The binder covers a surface of the DUF4780 domain-containing protein from Drosophila willistoni made up of a helix that is acidic at one end, a neighbouring strand and several loops, one of them rich in proline. The effects on binding described here, like the structures, are inferred by computation and have not been measured.

Target sequence: MQEACDMGGCGIKSRPRPVKHEIEMEPDVINGQRPPYVNILPENRPFVVVISSSECEKNFCDLLEEFFGIFKDFRNVRCLDFNEVTPDTEYNGRLYIAAANEDTMDWVAGNVCSMETYQVTSLIDFLHLTPARVTWPKVEKCFQAIFELLEQQNADITTEKWAVVSRKDAAPIVTDICPNEQLEIWMDAESVDIIKERCNSLKFCFWIIKFEFCD

Starting binder, a 64-residue minibinder: PPLSPEEREYRRVERMYLYLFYTVRFYSRILPELSEEERRELEEMIREYERVKAEYERLLRERQ

Backbone model:
Amino acid sequence: MQEACDMGGCGIKSRPRPVKHEIEMEPDVINGQRPPYVNILPENRPFVVVISSSECEKNFCDLLEEFFGIFKDFRNVRCLDFNEVTPDTEYNGRLYIAAANEDTMDWVAGNVCSMETYQVTSLIDFLHLTPARVTWPKVEKCFQAIFELLEQQNADITTEKWAVVSRKDAAPIVTDICPNEQLEIWMDAESVDIIKERCNSLKFCFWIIKFEFCD
Amino acid sequence: PPLSPEEREYRRVERMYLYLFYTVRFYSRILPELSEEERRELEEMIREYERVKAEYERLLRERQ
Repeated sequence: MQEACDMGGCGIKSRPRPVKHEIEMEPDVINGQRPPYVNILPENRPFVVVISSSECEKNFCDLLEEFFGIFKDFRNVRCLDFNEVTPDTEYNGRLYIAAANEDTMDWVAGNVCSMETYQVTSLIDFLHLTPARVTWPKVEKCFQAIFELLEQQNADITTEKWAVVSRKDAAPIVTDICPNEQLEIWMDAESVDIIKERCNSLKFCFWIIKFEFCD
Repeated sequence: PPLSPEEREYRRVERMYLYLFYTVRFYSRILPELSEEERRELEEMIREYERVKAEYERLLRERQ
């Protein structure tokens, strides 16, 4: 069954999301450590889940031990794929699990939900990210490099929470010299506010790129 | 701290909703690999998902 939404495969458009005031804020730094999503590639951030426990943080060892049995009993285990560098990180009393694709993320999240003592949310929901669309010329493949330039060219823009959900070919509306691409990027509220104050626009190389927000 | 009956029910429905959401989405993507019996089980799970989703949406509106 296809439950893909109209928002570039970001999941289910009609899916209920928690209201903002019900989501605990994640600190930007704890004892000199940054949140784990800072080190996850923008295109992999959609596949991160955040796990909490109604008990103390030492129960994550129990979670991992239980998952060993779940992995062992899963007949399609070879289809699962996790982030090769940082598949698991504990930060601020929460366990971040970084899958390499949506199927793996869904498998992890479903299994956590079957356990009474743990709660799970996607990173996108945890950070209360909202969708945006933007078109730009295809001049660079690496989103980390693109986002670094956006930060350099645009004051006060921080992209470490930006999650890239889709990348597809687009009509040449920004330039007709090379192909253009349309991106669906989920952004934090602070970034959205700043971009809206700038007429939905940021500088990118030679061009002004325009963001479309759906909320 | 002790939860009110209303908060306990909300958390129960939310957990069931999330379980169904992720599980239905996962198995729907591997549908060609499912047996006929597994496909029937998925169909039942989808119907339950729609019921629980509606109840969860109702509870969210009440908390607004």

The binder's first helix lies along the target's helix, from E102 to S114, while its second passes over the target's P16. This starting design is the running best until another outranks it.

L31Y leaves the ranking essentially unchanged and is not kept. Neither leucine nor tyrosine at this first-helix position makes steady contact with the target, so the added ring appears to have no partner.

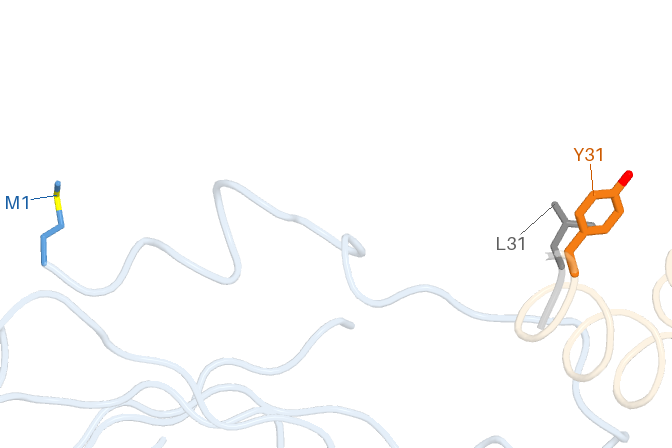
L31Y with the target's M1; in close-ups the old side chain is gray, the new one orange and target residues blue. Only one of the repeated predictions is pictured each time, with dashes for its possible hydrogen bonds; the text counts only contacts that most of the models share.

Y19F+I46F ranks level with the start, which remains the running best. Phenylalanine rests against the target's C113 and S114 as tyrosine does, suggesting that the hydroxyl is dispensable. On the second helix, F46 newly reaches the target's M7, with no net benefit.

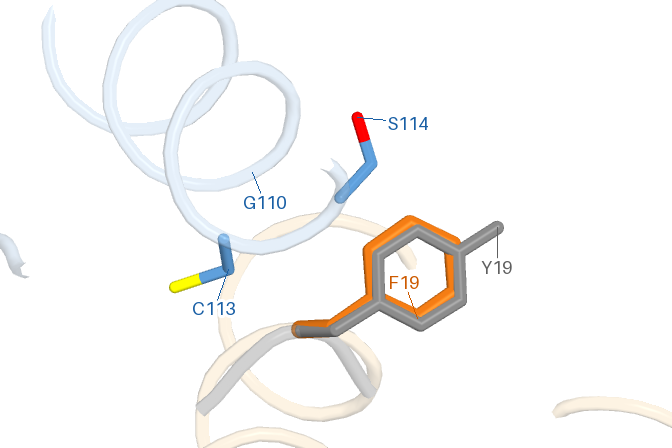
Y19F beside the target's G110, C113 and S114.

Y27F+L60I ranks lower and is dropped. In the running best, Y27 grazes the target's F74 and L60 lies against its P16. The variant cannot be placed reliably on the target, so its contacts are unknown, and this design alone cannot say which substitution is responsible.

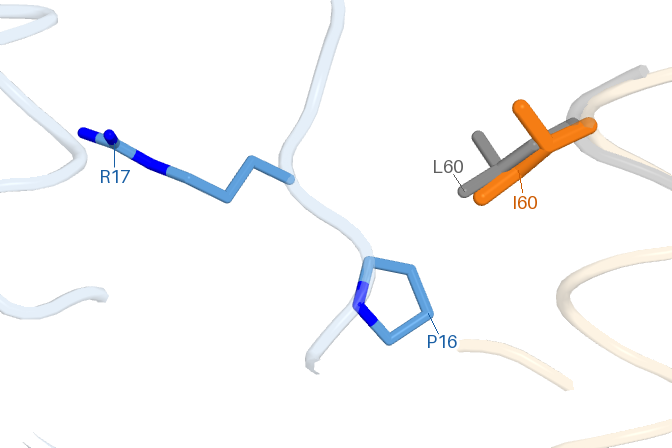
L60I, overlaid on the earlier pose, with the target's P16 and R17.

L18Q is expected to help, and becomes the running best. Leucine only brushes the target's C113 and V120, whereas glutamine hydrogen-bonds to the V120 backbone. The binder's R15, a helical turn away, also gains hydrogen bonds to the backbone of the target's M115, E116 and Y118. Exposed backbone offers polar partners that leucine cannot use, which probably explains the improvement.

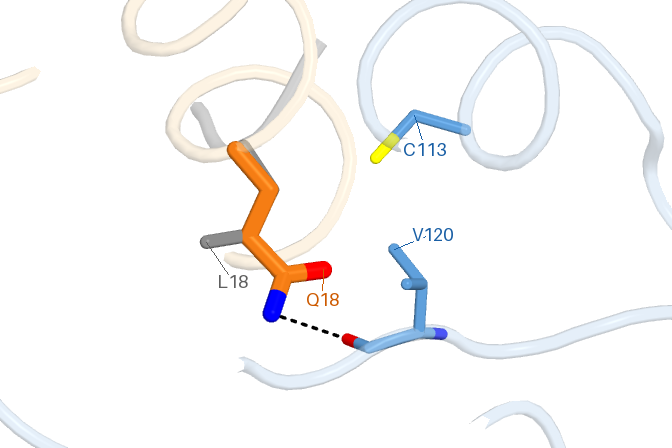
L18Q with the target's C113 and V120.

With Y19H+S28T the ranking holds steady, and neither substitution is kept. Histidine retains tyrosine's contact with the target's C113, touches S114 and hydrogen-bonds to the G110 backbone; position 28 stays out of contact. However, the binder shifts, and its R15 loses the bonds to M115, E116 and Y118. Gains and losses may cancel.

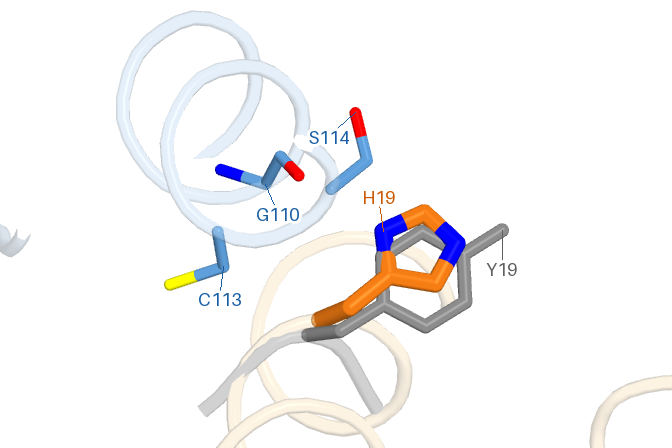
Y19H with the target's G110, C113 and S114.

T23N+S35T ranks higher and joins L18Q in the running best. Position 23, in the first helix, skims the target's G110 before and after, and position 35, in the loop between the helices, likewise skims its R75. The contacts do not explain the gain or single out either substitution.

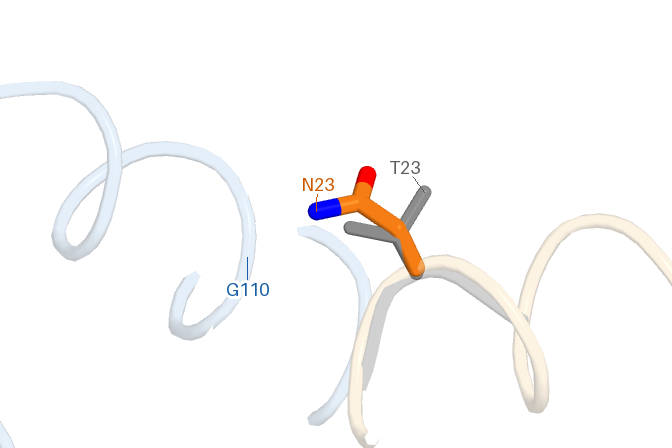
T23N near the target's G110.

Y19H+F21Y is expected to hurt and is set aside. H19 stays against the target's C113. The binder's F21 lies against the target's I12 and R15; tyrosine keeps the arginine contact and adds a hydrogen bond to it, but leaves I12. An extra hydrogen bond evidently does not guarantee a higher rank.

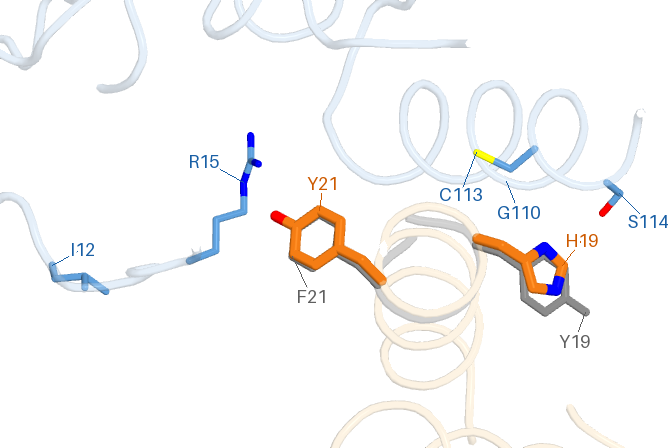
Y19H+F21Y with the target's I12, R15, G110, C113 and S114.

Y19H+F21Y+L31Y falls far below the running best. H19 bonds to the target's G110 backbone, Y21 touches its R15 but not I12, and Y31 finds no partner. Elsewhere, the binder's Q18 loses its bond to V120, its R15 the bond to E116, and its K53 the contact with P16. These losses may account for the drop. L31Y, harmless alone in the starting design, seems less well tolerated in this company.

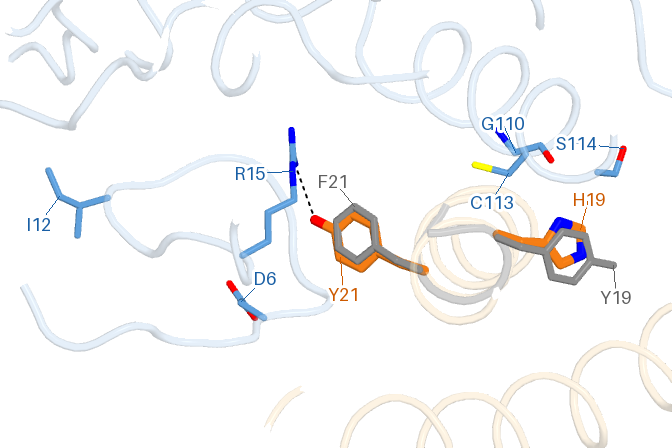
F21Y and Y19H with the target's I12, R15, G110 and C113.

E7F+Y22A also ranks far lower, and is rejected. The first substitution removes a negative charge close to the target's E22, which should relieve repulsion. The second removes a ring lying across the target's D106 and A109, at the middle of the interface. No dependable binding pose emerges. Losing the ring is the likelier cause, though neither substitution is tested alone.

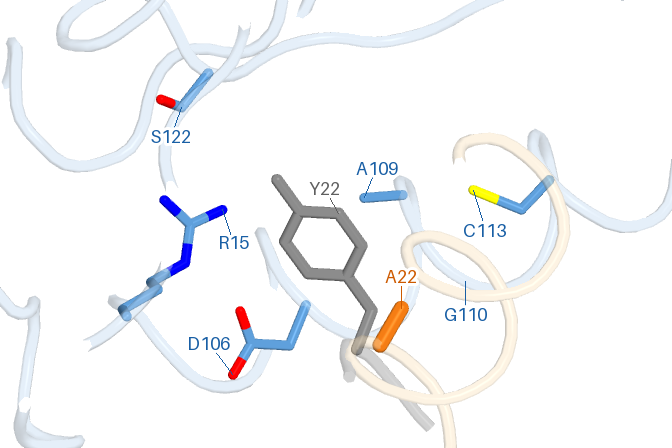
Y22A, overlaid on the earlier pose, with the target's D106, A109, G110 and C113.

M16R+F21Y+E55L makes no appreciable difference, so the running best stands. Positions 16 and 55 have no lasting target contact in either form. Y21 again keeps the target's R15 and gives up I12, while the binder's R15 loses its bond to E116. Tyrosine at 21 is therefore tolerable in some combinations.

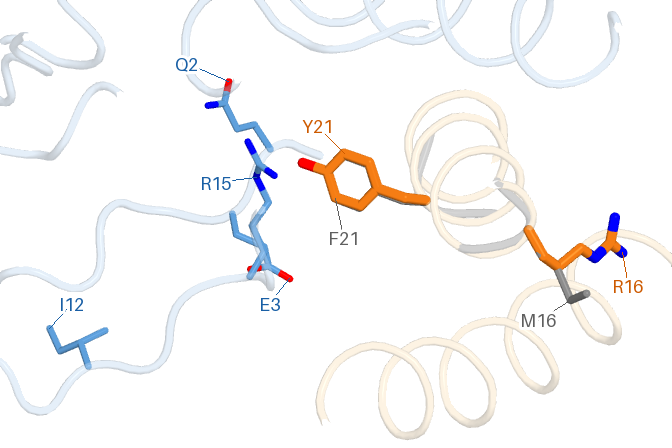
F21Y and M16R with the target's Q2, E3, I12 and R15.

R25Q+K53E is expected to hurt badly and is discarded. The binder's R25 forms salt bridges with the target's E102 and D106, touches I12 and bonds to the C10 backbone. Shorter, uncharged glutamine only just reaches the acids. On the second helix, K53 rests on the target's P16 but E53 does not, and the binder's Y56, E57 and L60 lose that proline too. Both helices give up contacts, so either substitution could be costly.

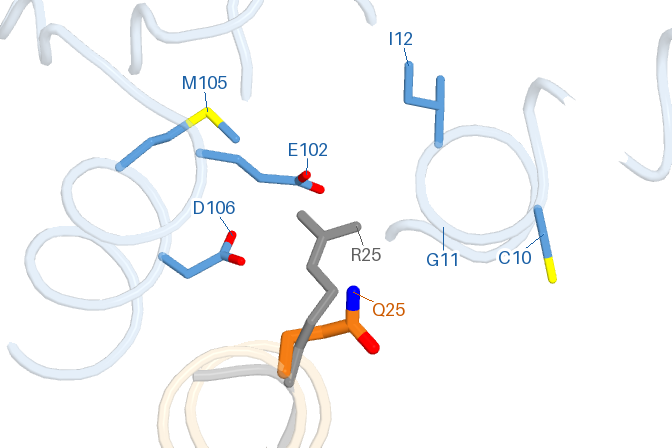
R25Q with the target's C10, I12, E102 and D106.

F21K on its own ranks far lower and is not kept. Lysine holds neither of phenylalanine's partners, the target's I12 and R15, and the binder's Y17 and K53 also come away from P16. A flat ring probably supports this target loop in a way that a flexible chain cannot, especially one whose positive charge would repel the arginine.

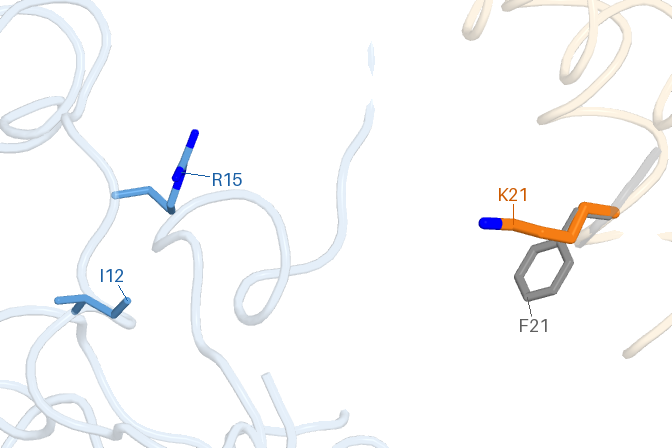
F21K with the target's I12 and R15.

R15V+E33A ranks below the running best, which is retained. The binder's R15 hydrogen-bonds to the backbone of the target's C113, M115, E116 and Y118; valine, short and nonpolar, merely brushes C113. Position 33 bonds to the target's R75 through its own backbone, so alanine preserves that link. This points to the lost arginine as the likely cause.

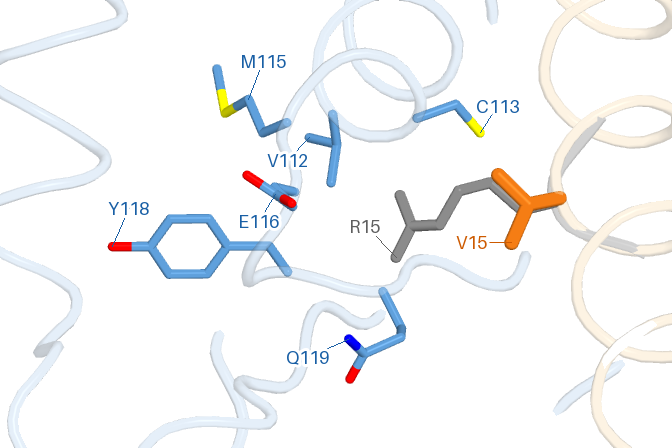
R15V with the target's C113, M115, E116 and Y118.

L60I alone is expected neither to help nor to hurt, and is left out. Isoleucine keeps leucine's contact with the target's P16 and adds V19, while the binder's R15 loses its bond to E116. This tolerance casts suspicion on Y27F in the earlier Y27F+L60I design, although that was built on a different background.

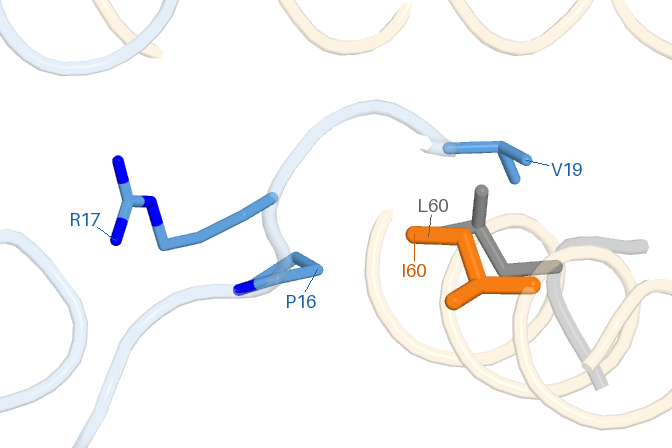
L60I with the target's P16, R17 and V19.

F21Y+V24I+E41Q ranks higher and becomes the running best. Y21 lies against the target's R15 without phenylalanine's I12 contact, and positions 24 and 41 have no steady target contact before or after. The contacts leave the improvement unexplained. Other designs carrying F21Y rank level or lower, so tyrosine cannot be assumed to deserve the credit.

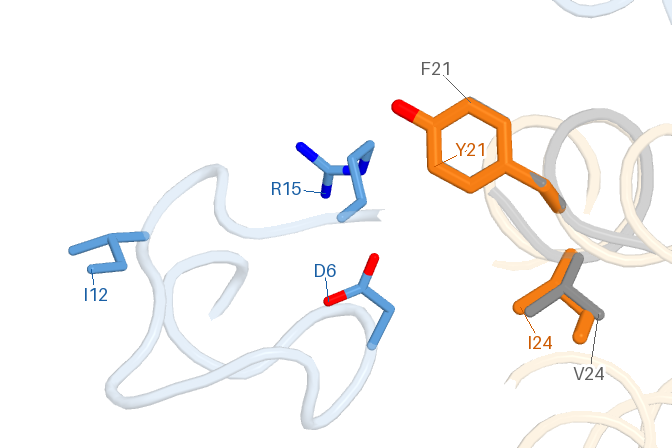
F21Y and V24I with the target's D6, I12 and R15.

The best design overall is thus L18Q+F21Y+T23N+V24I+S35T+E41Q. It ranks far higher than the start, and its interface is predicted with confidence.

Final binder: PPLSPEEREYRRVERMYQYLYYNIRFYSRILPELTEEERRQLEEMIREYERVKAEYERLLRERQ

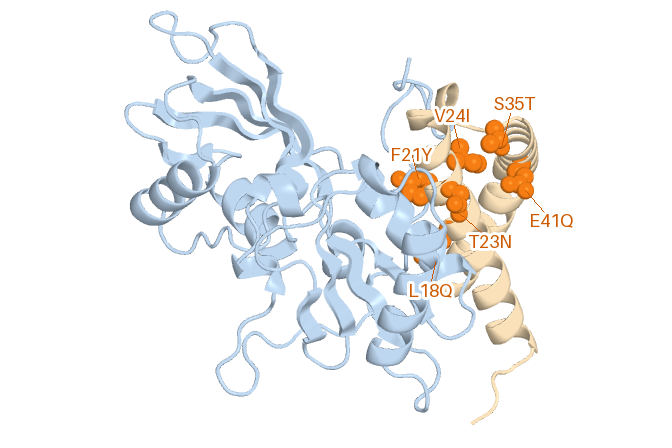
The final complex, with the target pale blue, the binder pale orange and the side chains that differ from the start as orange spheres.

Against this target, the predictions favor a first helix that matches each patch it crosses. At one end, long polar side chains, the binder's R15 and Q18, hydrogen-bond to the target's backbone between M115 and V120. In the middle, they favor an aromatic ring at 21 against the target's R15, and Y22 across its D106 and A109; position 19, over C113, accepts more than one kind of ring. Further along, the binder's R25 and R29 pair with the acidic patch of E102, D103 and D106, while its F26 nestles against F74, C79 and W107. These last contacts of R29 and F26, like the salt bridges from the binder's E38 and R63 to the target's R75 and E22, are modelled but not tested by substitution.

The predictions also favor keeping the binder's Y17, K53, Y56, E57 and L60 gathered around the target's P16. The clearest thing to avoid is lysine at 21. Shortening R15 or Y22, neutralizing R25, reversing the charge at 53 and removing the hydroxyl of Y27 are all suspect, though each is tried only alongside another substitution.